Tracing substitutions in a nanobody against a nucleotidyltransferase domain

The target was a polymerase beta nucleotidyltransferase domain-containing protein from the Parcubacteria group, and the binder was a 125-residue nanobody. All structures and changes in binding described here came from computation, and none was measured.

Target sequence: MIHMTSSEKRIKQQIKAISDMIATRFNPQRIILFGSHAWGSPTSNSDVDLFIIQQSRKTRLERQREIRSSLFPPELAIDLFVYTPKEVERRLAMGDFFVKDIMTKGKVLYARE

Starting nanobody: QVQLVESGGGSVQAGGSLRLSCAASGYISGIRLMGWFRQAPGKEREGVAALNTRDGTTYYADSVKGRFTVSLDNAKNTVYLQMNSLKPEDTALYYCAALRFDRYGGTYYTATYYWGQGTQVTVSA

Predicted complex (target, then binder):
């Protein structure tokens, strides 16, 4: 059993709160934590890496801007990537190692039924 | 901008070897993954091999595992693909790719692939 510091516990709670807010306001298909906070050794200065699967007709940049603007005021540095289900399928089919790593090693924070 | 310049393609008989190189230049500080995709005639572009530039983790398509090796020279910002035991089905246009995390306006991130022009590898029976 790995002990978390009080700083790590607070950051984990902040990540959960952010995920819950995104889920409530945007109802995405999935929210996935990746990078050092999911499978690495994060520091207090590490960015929180979120990969969100959301069906939308908007461009990827527009989807990211909408969700990021809703995270006001930001208490954490967040890397935010918002792909549609079709974009994820296409990237996995072509062997995109970035998306594959996230889908296989990422920690699912939220999944719509 | 990220510029990627490939070299090392060519023709070789089955069982032979080639080494591809890809030098990255420009705004490279945000690159998180470097690697290789390939596209054979009539097929979609597919991932071949990649390397995480932060921790050195390597990735390989099942079809090349054990035959190809990806490596990175950080001092030269150059990724290599050593291709051994080449087969006719390895014939393709090989693209260097770099995945960079971009930040615009302070708060936005995107993950963008940058592509080289491609280098042809032809393996004859």

Residues are numbered sequentially along each chain, without an antibody numbering scheme. In the starting model, the nanobody's framework met target Met94 through packing by Phe37 and a backbone hydrogen bond from Gly47. In CDR2, Ala50 and Tyr59 lay against target Phe97, and Tyr59 also hydrogen-bonded to target Asp101.

CDR3 covered the rest of the site. Its Leu99, Phe101 and Ala111 gathered around target Phe98, the latter two also reaching Phe81. Its residues 107 to 109 ran beside a target helix bearing Gln64, Arg65 and Arg68 and a strand bearing Asp79, while its Tyr113 hydrogen-bonded to Asp96 in a target loop.

Each candidate was built on and compared with the parent, meaning the best design up to that point. Substitutions always refer to the nanobody and were carried forward only when their candidate became the parent.

1. R32F/Y59S/Y113I changed a residue in each CDR. Arg32 had grazed target Asp79, Tyr59 had engaged Phe97 and Asp101, and Tyr113 had bonded to Asp96. The modelled interaction got much weaker, and the candidate could not be placed reliably on the target. Losing two tyrosines that each combined packing with a hydrogen bond was a plausible cause, though the substitutions could not be judged separately.

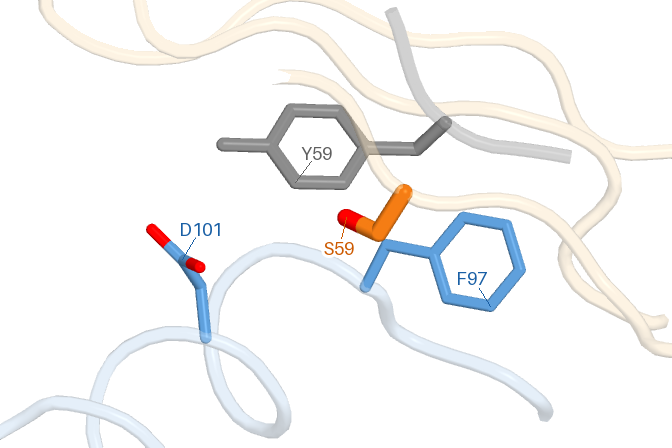
Y59S beside target Phe97 and Asp101, with the old side chain gray, the new one orange and target residues blue, as in all close-ups. Each close-up shows one of several predicted models, with close polar atoms joined by dashes; the description keeps to bonds found in a majority of the models.

2. A50M/Y108I lengthened a small CDR2 residue resting on target Phe97 and replaced a CDR3 tyrosine lying against Arg65 and Arg68. The predicted effect was negative, with no dependable binding geometry. Isoleucine is branched near the backbone and has no polar group to offer arginines, which may have mattered, but the methionine could also have contributed.

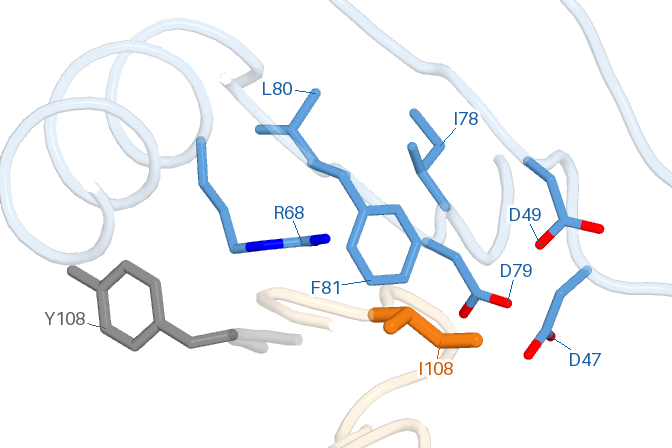
Y108I superimposed on the parent's pose, near target Arg68, Ile78 and Asp79.

3. L99G/F101Y/T110P fell entirely within CDR3. Leu99 and Phe101 had both pressed on target Phe98, Phe101 had also met Phe81, and Thr110 had only brushed Leu61, Gln64 and Phe81. A strongly negative effect was predicted, and the pose became uncertain. Glycine removed a hydrophobic side chain, tyrosine brought a hydroxyl into an aromatic cluster, and proline restricted the backbone. Any of these might have unsettled the loop.

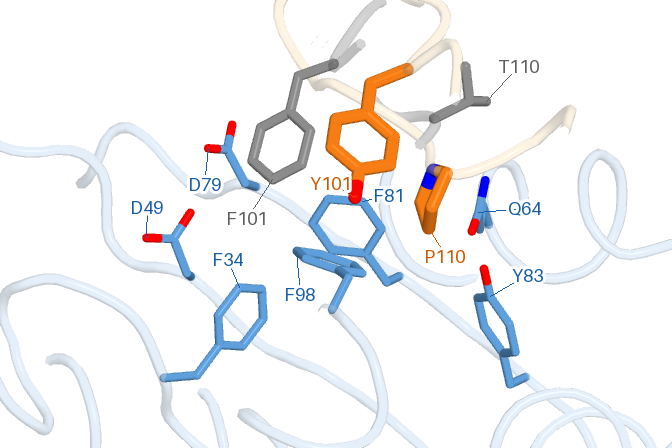
F101Y and T110P with target Gln64, Phe81, Tyr83 and Phe98.

4. T110Y/Y113R put a large ring in place of the lightly engaged Thr110 and a positive charge in place of Tyr113, the partner of target Asp96. The modelled interaction weakened sharply, leaving no trustworthy pose. Arginine can pair with aspartate, but target Arg91 was also nearby and may have repelled it. Crowding at position 110 was another possibility.

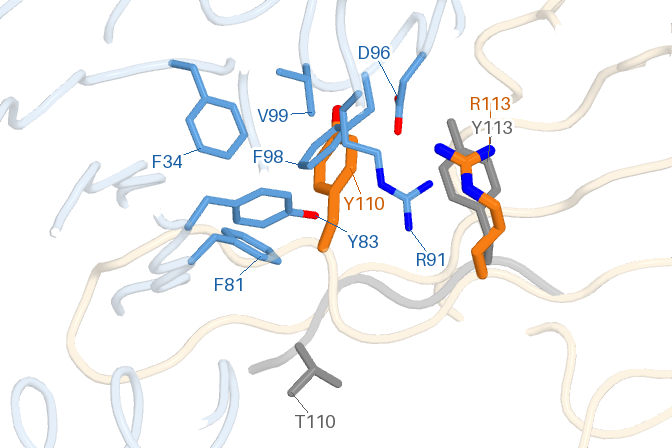
Y113R and T110Y overlaid on the parent's pose, near target Tyr83, Arg91 and Asp96.

5. T107L stood alone, altering a CDR3 threonine whose backbone hydrogen-bonded to target Arg68. The modelled interaction was essentially unchanged, and the parent was kept. Leucine made the same bond. Because that contact used the main chain, it probably depended little on which side chain was attached.

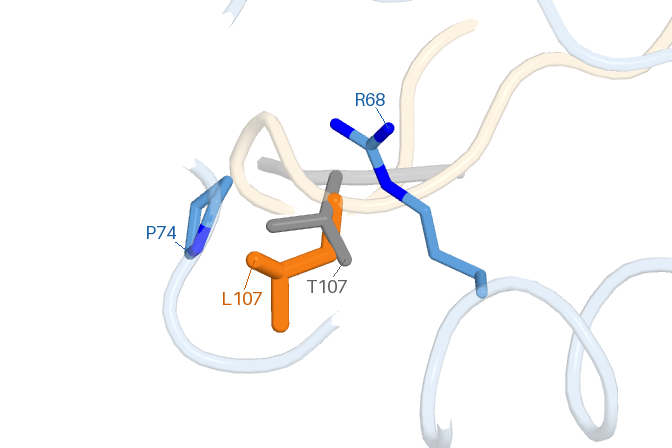
T107L next to target Arg68 and Pro74.

6. R32Y/F101I/Y104R replaced Arg32, at the fringe of target Asp79, along with Phe101, which sat on Phe81 and Phe98, and Tyr104, which had no lasting target contact. The modelled interaction got weaker, and no clear placement emerged. Isoleucine may have filled the space by the two target rings less well than phenylalanine, although the relocated positive charge could also have played a part.

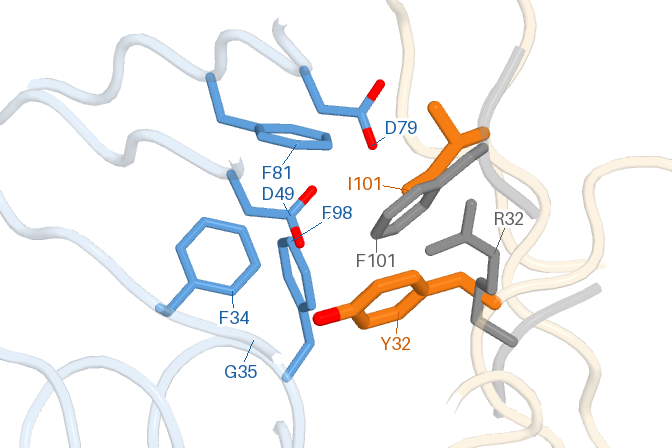
F101I and R32Y near target Asp79, Phe81 and Phe98.

7. A50M/T107Q/Y109F revisited Ala50, against target Phe97, and Thr107, bonded to Arg68. It also took the hydroxyl from Tyr109, which had packed on Ile78 and Asp79 and made a backbone hydrogen bond to Gln64. The predicted effect was neutral, so none of these was retained. Met50 still met Phe97, and Gln107 kept the backbone bond. Phe109 lay on target Asp79 and Phe81 but no longer bonded to Gln64. Methionine could evidently fit at position 50, which suggested, without proving, that Y108I had been the greater burden in candidate 2.

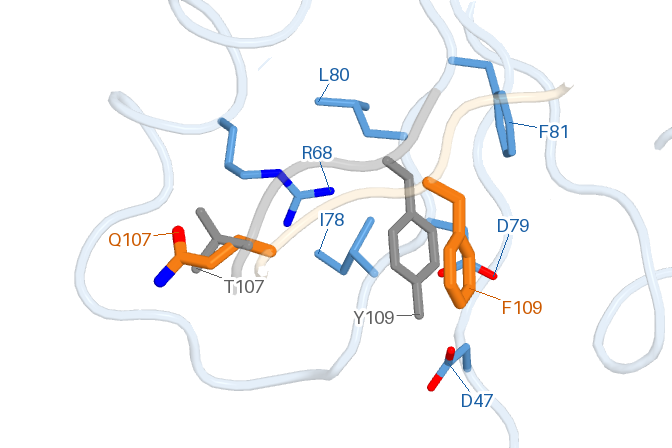
Y109F and T107Q beside target Arg68, Ile78, Asp79 and Phe81.

8. Y59W/R103S/Y113F altered the tyrosines that hydrogen-bonded to target Asp101 and Asp96, together with CDR3 Arg103, which had skimmed target Asp47 and Asp79. The predicted effect was strongly negative, and the model gave no reliable arrangement. Both tyrosine positions stayed aromatic but lost their hydroxyls, hinting that a ring alone was insufficient. Removing a positive charge near the acidic residues may have added to the cost.

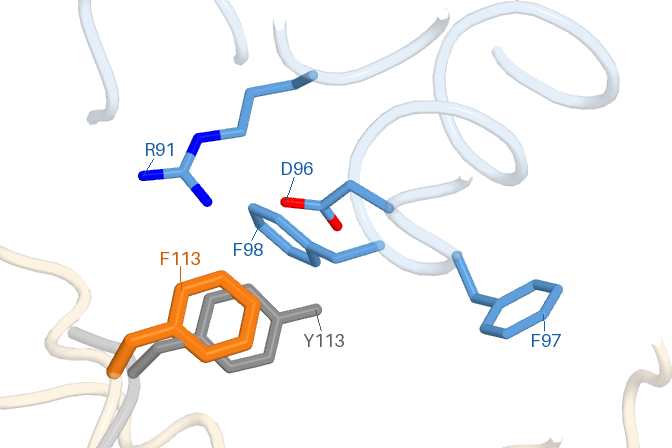
Y113F superimposed on the parent's pose, by target Arg91, Asp96, Phe97 and Phe98.

9. Y108F/Y113F removed just the hydroxyls from Tyr108, which had rested on target Arg65 and Arg68, and Tyr113, which had bonded to Asp96. The modelled interaction was about as strong as before, and the parent stayed. The nanobody, however, sat differently. Phe113 now packed against target Leu92 and Lys100, while Phe108 only grazed target Gly106, Lys107 and Val108. The similar outcome therefore did not show that the hydroxyls were dispensable in the original pose.

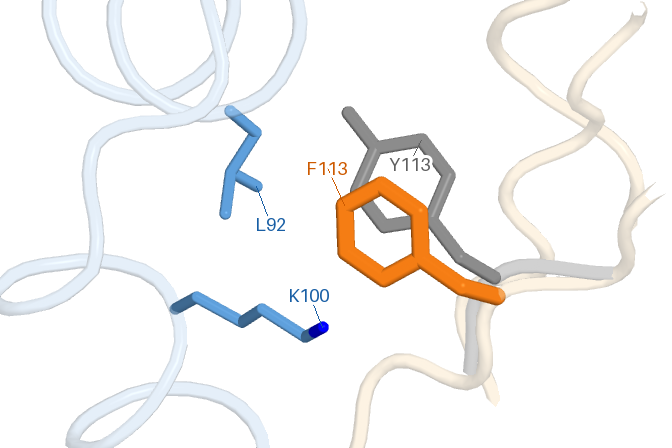
Y113F with target Leu92 and Lys100, the parent laid onto the candidate's pose.

10. Y59K/Y108H exchanged the tyrosine on target Phe97 and Asp101 for lysine, and the one on Arg65 and Arg68 for histidine. The modelled interaction became far weaker, with no settled pose. Lysine could in principle pair with Asp101, but it lacks a flat face for Phe97 and may have been disfavored by nearby target Lys105. The histidine's share was unknown.

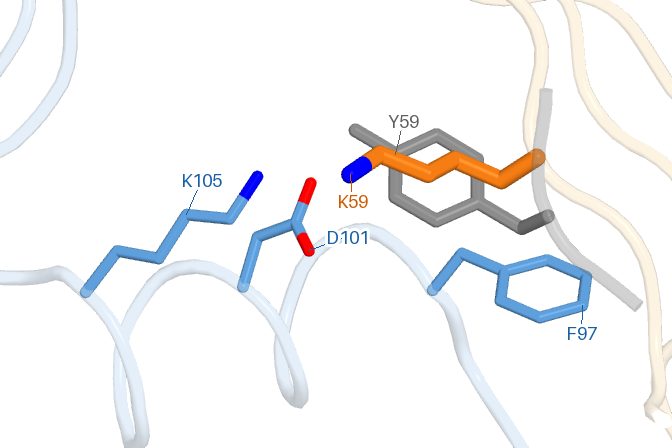
Y59K near target Phe97, Asp101 and Lys105.

11. L33M/Y59V/Y108H changed CDR1 Leu33, in faint contact with target Phe97 and Phe98, as well as Tyr59 at Phe97 and Asp101 and Tyr108 at the two arginines. Again the predicted effect was heavily negative and the placement doubtful. Valine is short and cannot hydrogen-bond through its side chain, so it probably served neither of Tyr59's roles. Since Y108H appeared here and in candidate 10, it remained a suspect too.

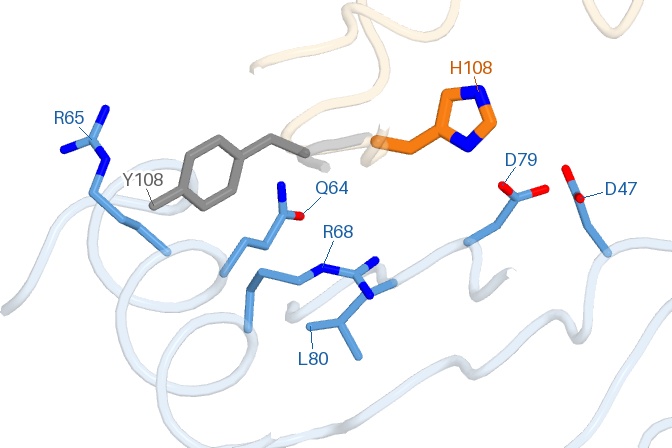
Y108H among target Gln64, Arg65, Arg68 and Asp79.

12. R32S/F101L/D102E shortened Arg32, barely in reach of target Asp79, and removed the Phe101 ring from Phe81 and Phe98. It also lengthened Asp102, which had no persistent target contact. The modelled interaction was much weaker, and no convincing complex formed. As in candidate 6, an aliphatic residue may have been a poor stand-in for the ring, but both candidates also lost Arg32.

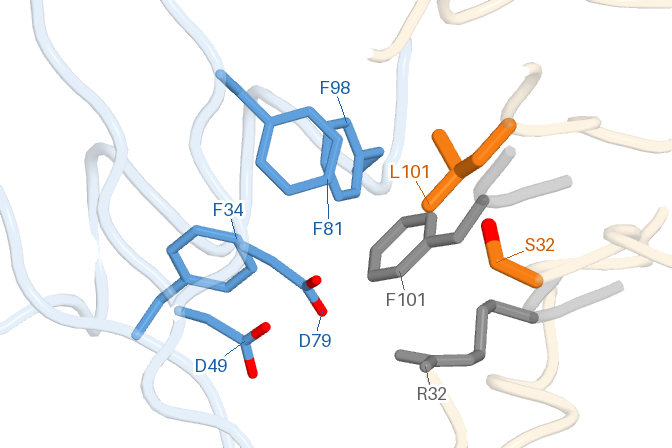
F101L and R32S with target Asp79, Phe81 and Phe98.

13. F101Y/Y109S added a hydroxyl to the ring lying on target Phe81 and Phe98 and cut back the tyrosine that had contacted Gln64, Ile78 and Asp79. The predicted effect was negative by a wide margin, and the nanobody's position was unresolved. Burying a hydroxyl without a partner is costly, and serine offers little packing surface. Either could have been responsible.

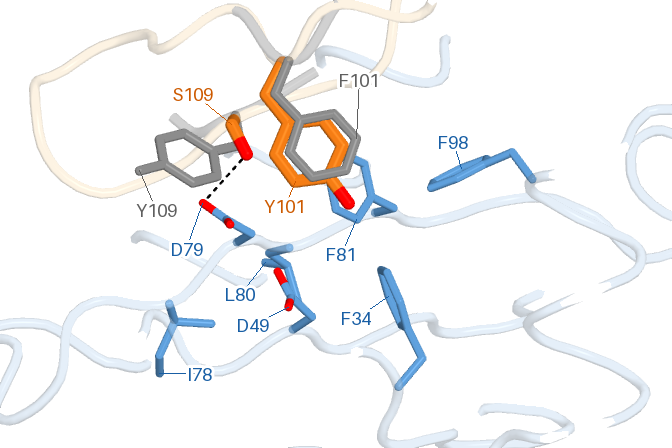
Y109S and F101Y near target Ile78, Asp79, Phe81 and Phe98.

14. L99H/Y109P replaced Leu99, on target Phe98, and Tyr109, with its backbone bond to Gln64 and its packing on Ile78 and Asp79. The modelled interaction fell off steeply, without a credible pose. Histidine brought polarity to a hydrophobic contact, while proline lacks a backbone NH and may have bent the loop unfavorably at this position.

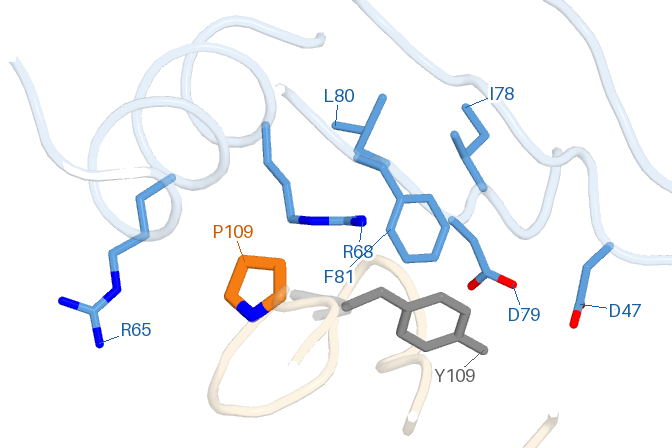
Y109P beside target Arg68, Ile78, Asp79 and Phe81.

15. Y113K changed only the tyrosine that packed against target Asp96 and hydrogen-bonded to it. The predicted effect was strongly negative, and the complex could not be modelled with confidence. This time the loss belonged to a single substitution. A flexible, positively charged chain apparently could not replace the tyrosine, even beside an aspartate.

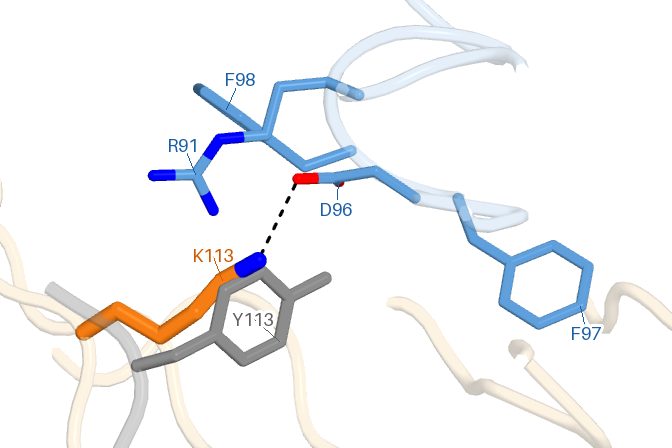
Y113K with target Arg91, Asp96, Phe97 and Phe98.

16. Y113S kept a hydroxyl at the position facing target Asp96 but on a much shorter side chain. The modelled interaction got far weaker, and the pose was again undefined. Together with the phenylalanine and lysine results, this suggested that the original pose needed both the ring's packing and a hydroxyl held at the ring's full reach.

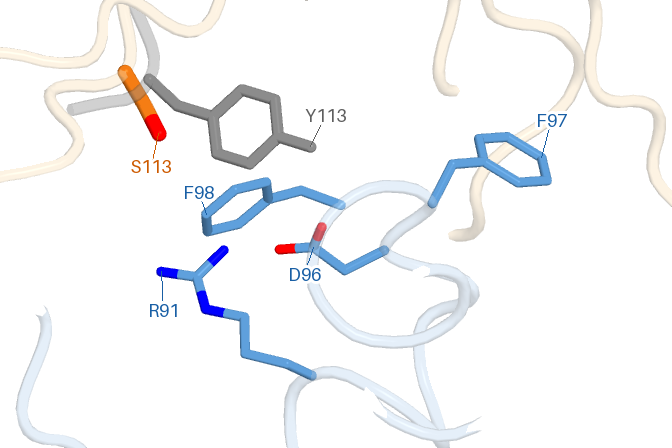
Y113S overlaid on the parent's pose, near target Arg91, Asp96 and Phe98.

17. T107Y/Y108E/Y109N rewrote three consecutive CDR3 residues. Thr107 had bonded to target Arg68 through its backbone, Tyr108 had lain on Arg65 and Arg68, and Tyr109 had met Gln64, Ile78 and Asp79. The modelled interaction got stronger, and this candidate became the parent. Tyr107 kept the backbone bond and added packing on Arg68, while Glu108 formed a salt bridge with Arg65. Asn109 preserved the bond to Gln64, hydrogen-bonded to Arg68 and Asp79, and packed on Asp79 and Phe81. Nanobody Leu33 also settled against target Phe97. An acidic side chain plausibly suited this arginine-rich helix, but the gain belonged to the set as a whole.

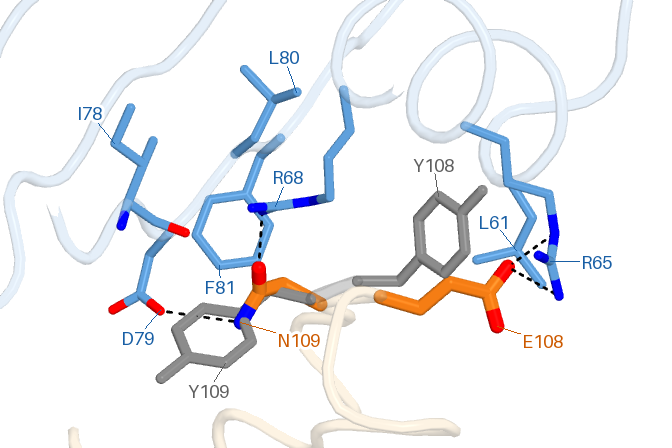
Y109N and Y108E among target Arg65, Arg68, Asp79 and Phe81.

18. N109Y restored the tyrosine in the new parent, replacing the asparagine that had hydrogen-bonded to target Gln64, Arg68 and Asp79 and packed on Asp79 and Phe81. The predicted effect was positive, and the substitution was carried forward. Tyr109 kept the packing and the backbone bond to Gln64 but gave up the other hydrogen bonds. Its neighbor Glu108 gained packing on target Gln64 and Arg68 and a salt bridge with Arg68. Meanwhile, salt bridges present in the parent disappeared, from nanobody Arg32 to target Asp79 and from nanobody Arg103 to target Asp47 and Asp79. The larger ring and better-seated glutamate may have outweighed these losses. The previous gain had evidently not required asparagine.

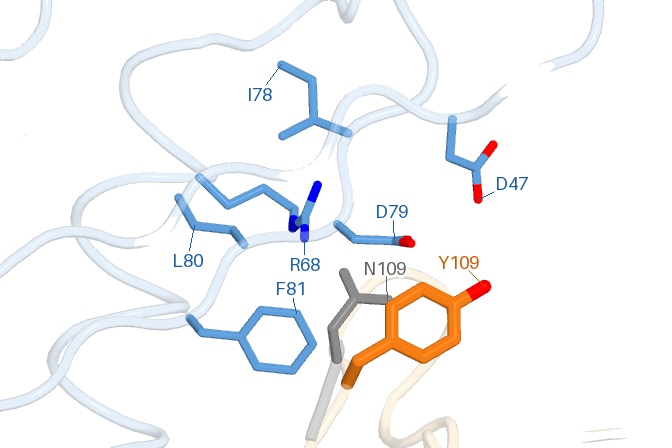
N109Y beside target Arg68, Ile78, Asp79 and Phe81.

19. E108P/T110D moved the negative charge two positions along CDR3. Glu108 had hydrogen-bonded to target Gln64, packed along the helix and formed a salt bridge with Arg68, while Thr110 had rested on Leu61. The modelled interaction grew stronger, making this the new parent. Asp110 formed salt bridges with target Arg60 and Arg91 and a hydrogen bond to Tyr83. Pro108 took over Tyr109's former role, bonding to Gln64 through its backbone and packing on Asp79 and Phe81. Tyr109 shifted onto target Leu61, nanobody Tyr104 came to lie on Leu61 and Arg65, and Tyr107 lost its backbone bond to Arg68. The loop seemed to have slid along the site, perhaps with proline stabilizing its new shape and aspartate anchoring it between the arginines. Neither substitution was tested alone.

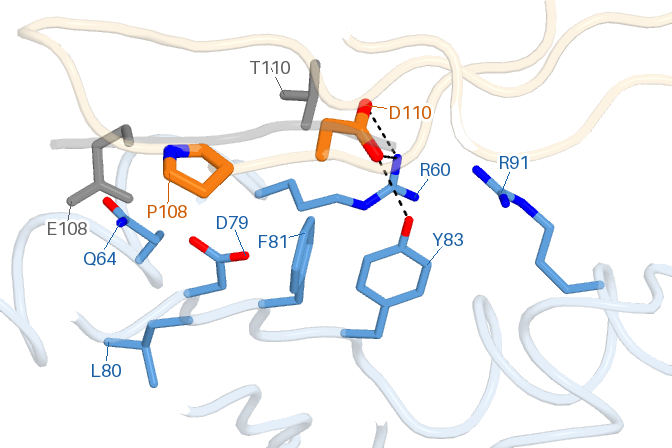
E108P and T110D with target Arg60, Gln64, Phe81, Tyr83 and Arg91.

Candidate 19 was the best design overall, with a confidently modelled interface and a far stronger predicted interaction than the starting nanobody. Its net changes were T107Y/Y108P/T110D.

Final nanobody: QVQLVESGGGSVQAGGSLRLSCAASGYISGIRLMGWFRQAPGKEREGVAALNTRDGTTYYADSVKGRFTVSLDNAKNTVYLQMNSLKPEDTALYYCAALRFDRYGGYPYDATYYWGQGTQVTVSA

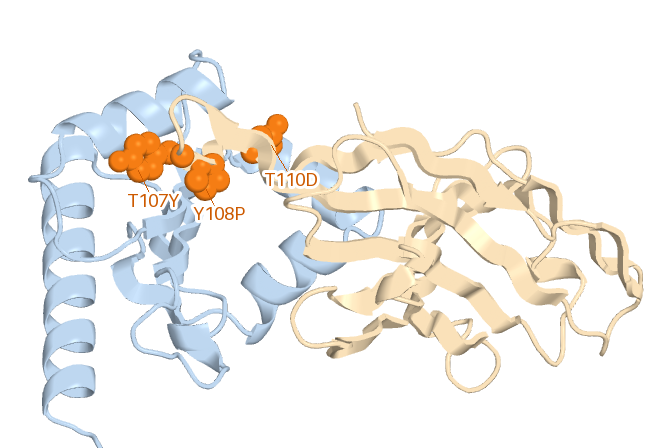
The final complex, with the target pale blue, the nanobody pale orange and the side chains that differ from the start shown as orange spheres.

For this target, the predictions favored keeping a hydrophobic center intact. Nanobody Leu33, Leu99, Phe101 and Ala111 covered target Phe98, Ala50 and Tyr59 covered Phe97, and framework Phe37 and Trp115 met Met94. They also favored tyrosines able to both pack and hydrogen-bond, at position 113 for target Asp96 and position 59 for target Asp101. The evidence was firmest for Tyr113, since Tyr59, Leu99 and Phe101 were only ever changed alongside other residues.

The predicted gains came from CDR3 positions 107 to 110, facing the target's arginines. The favored arrangement had an aspartate at 110 reaching Arg60 and Arg91, a proline at 108 over Asp79 and Phe81, and tyrosines at 107 and 109 lying along the helix at Arg68 and Leu61. The predictions argued against replacing Tyr113 with a small or positively charged residue and, less decisively, against disturbing Tyr59 or shrinking or adding polarity to the side chains on target Phe98.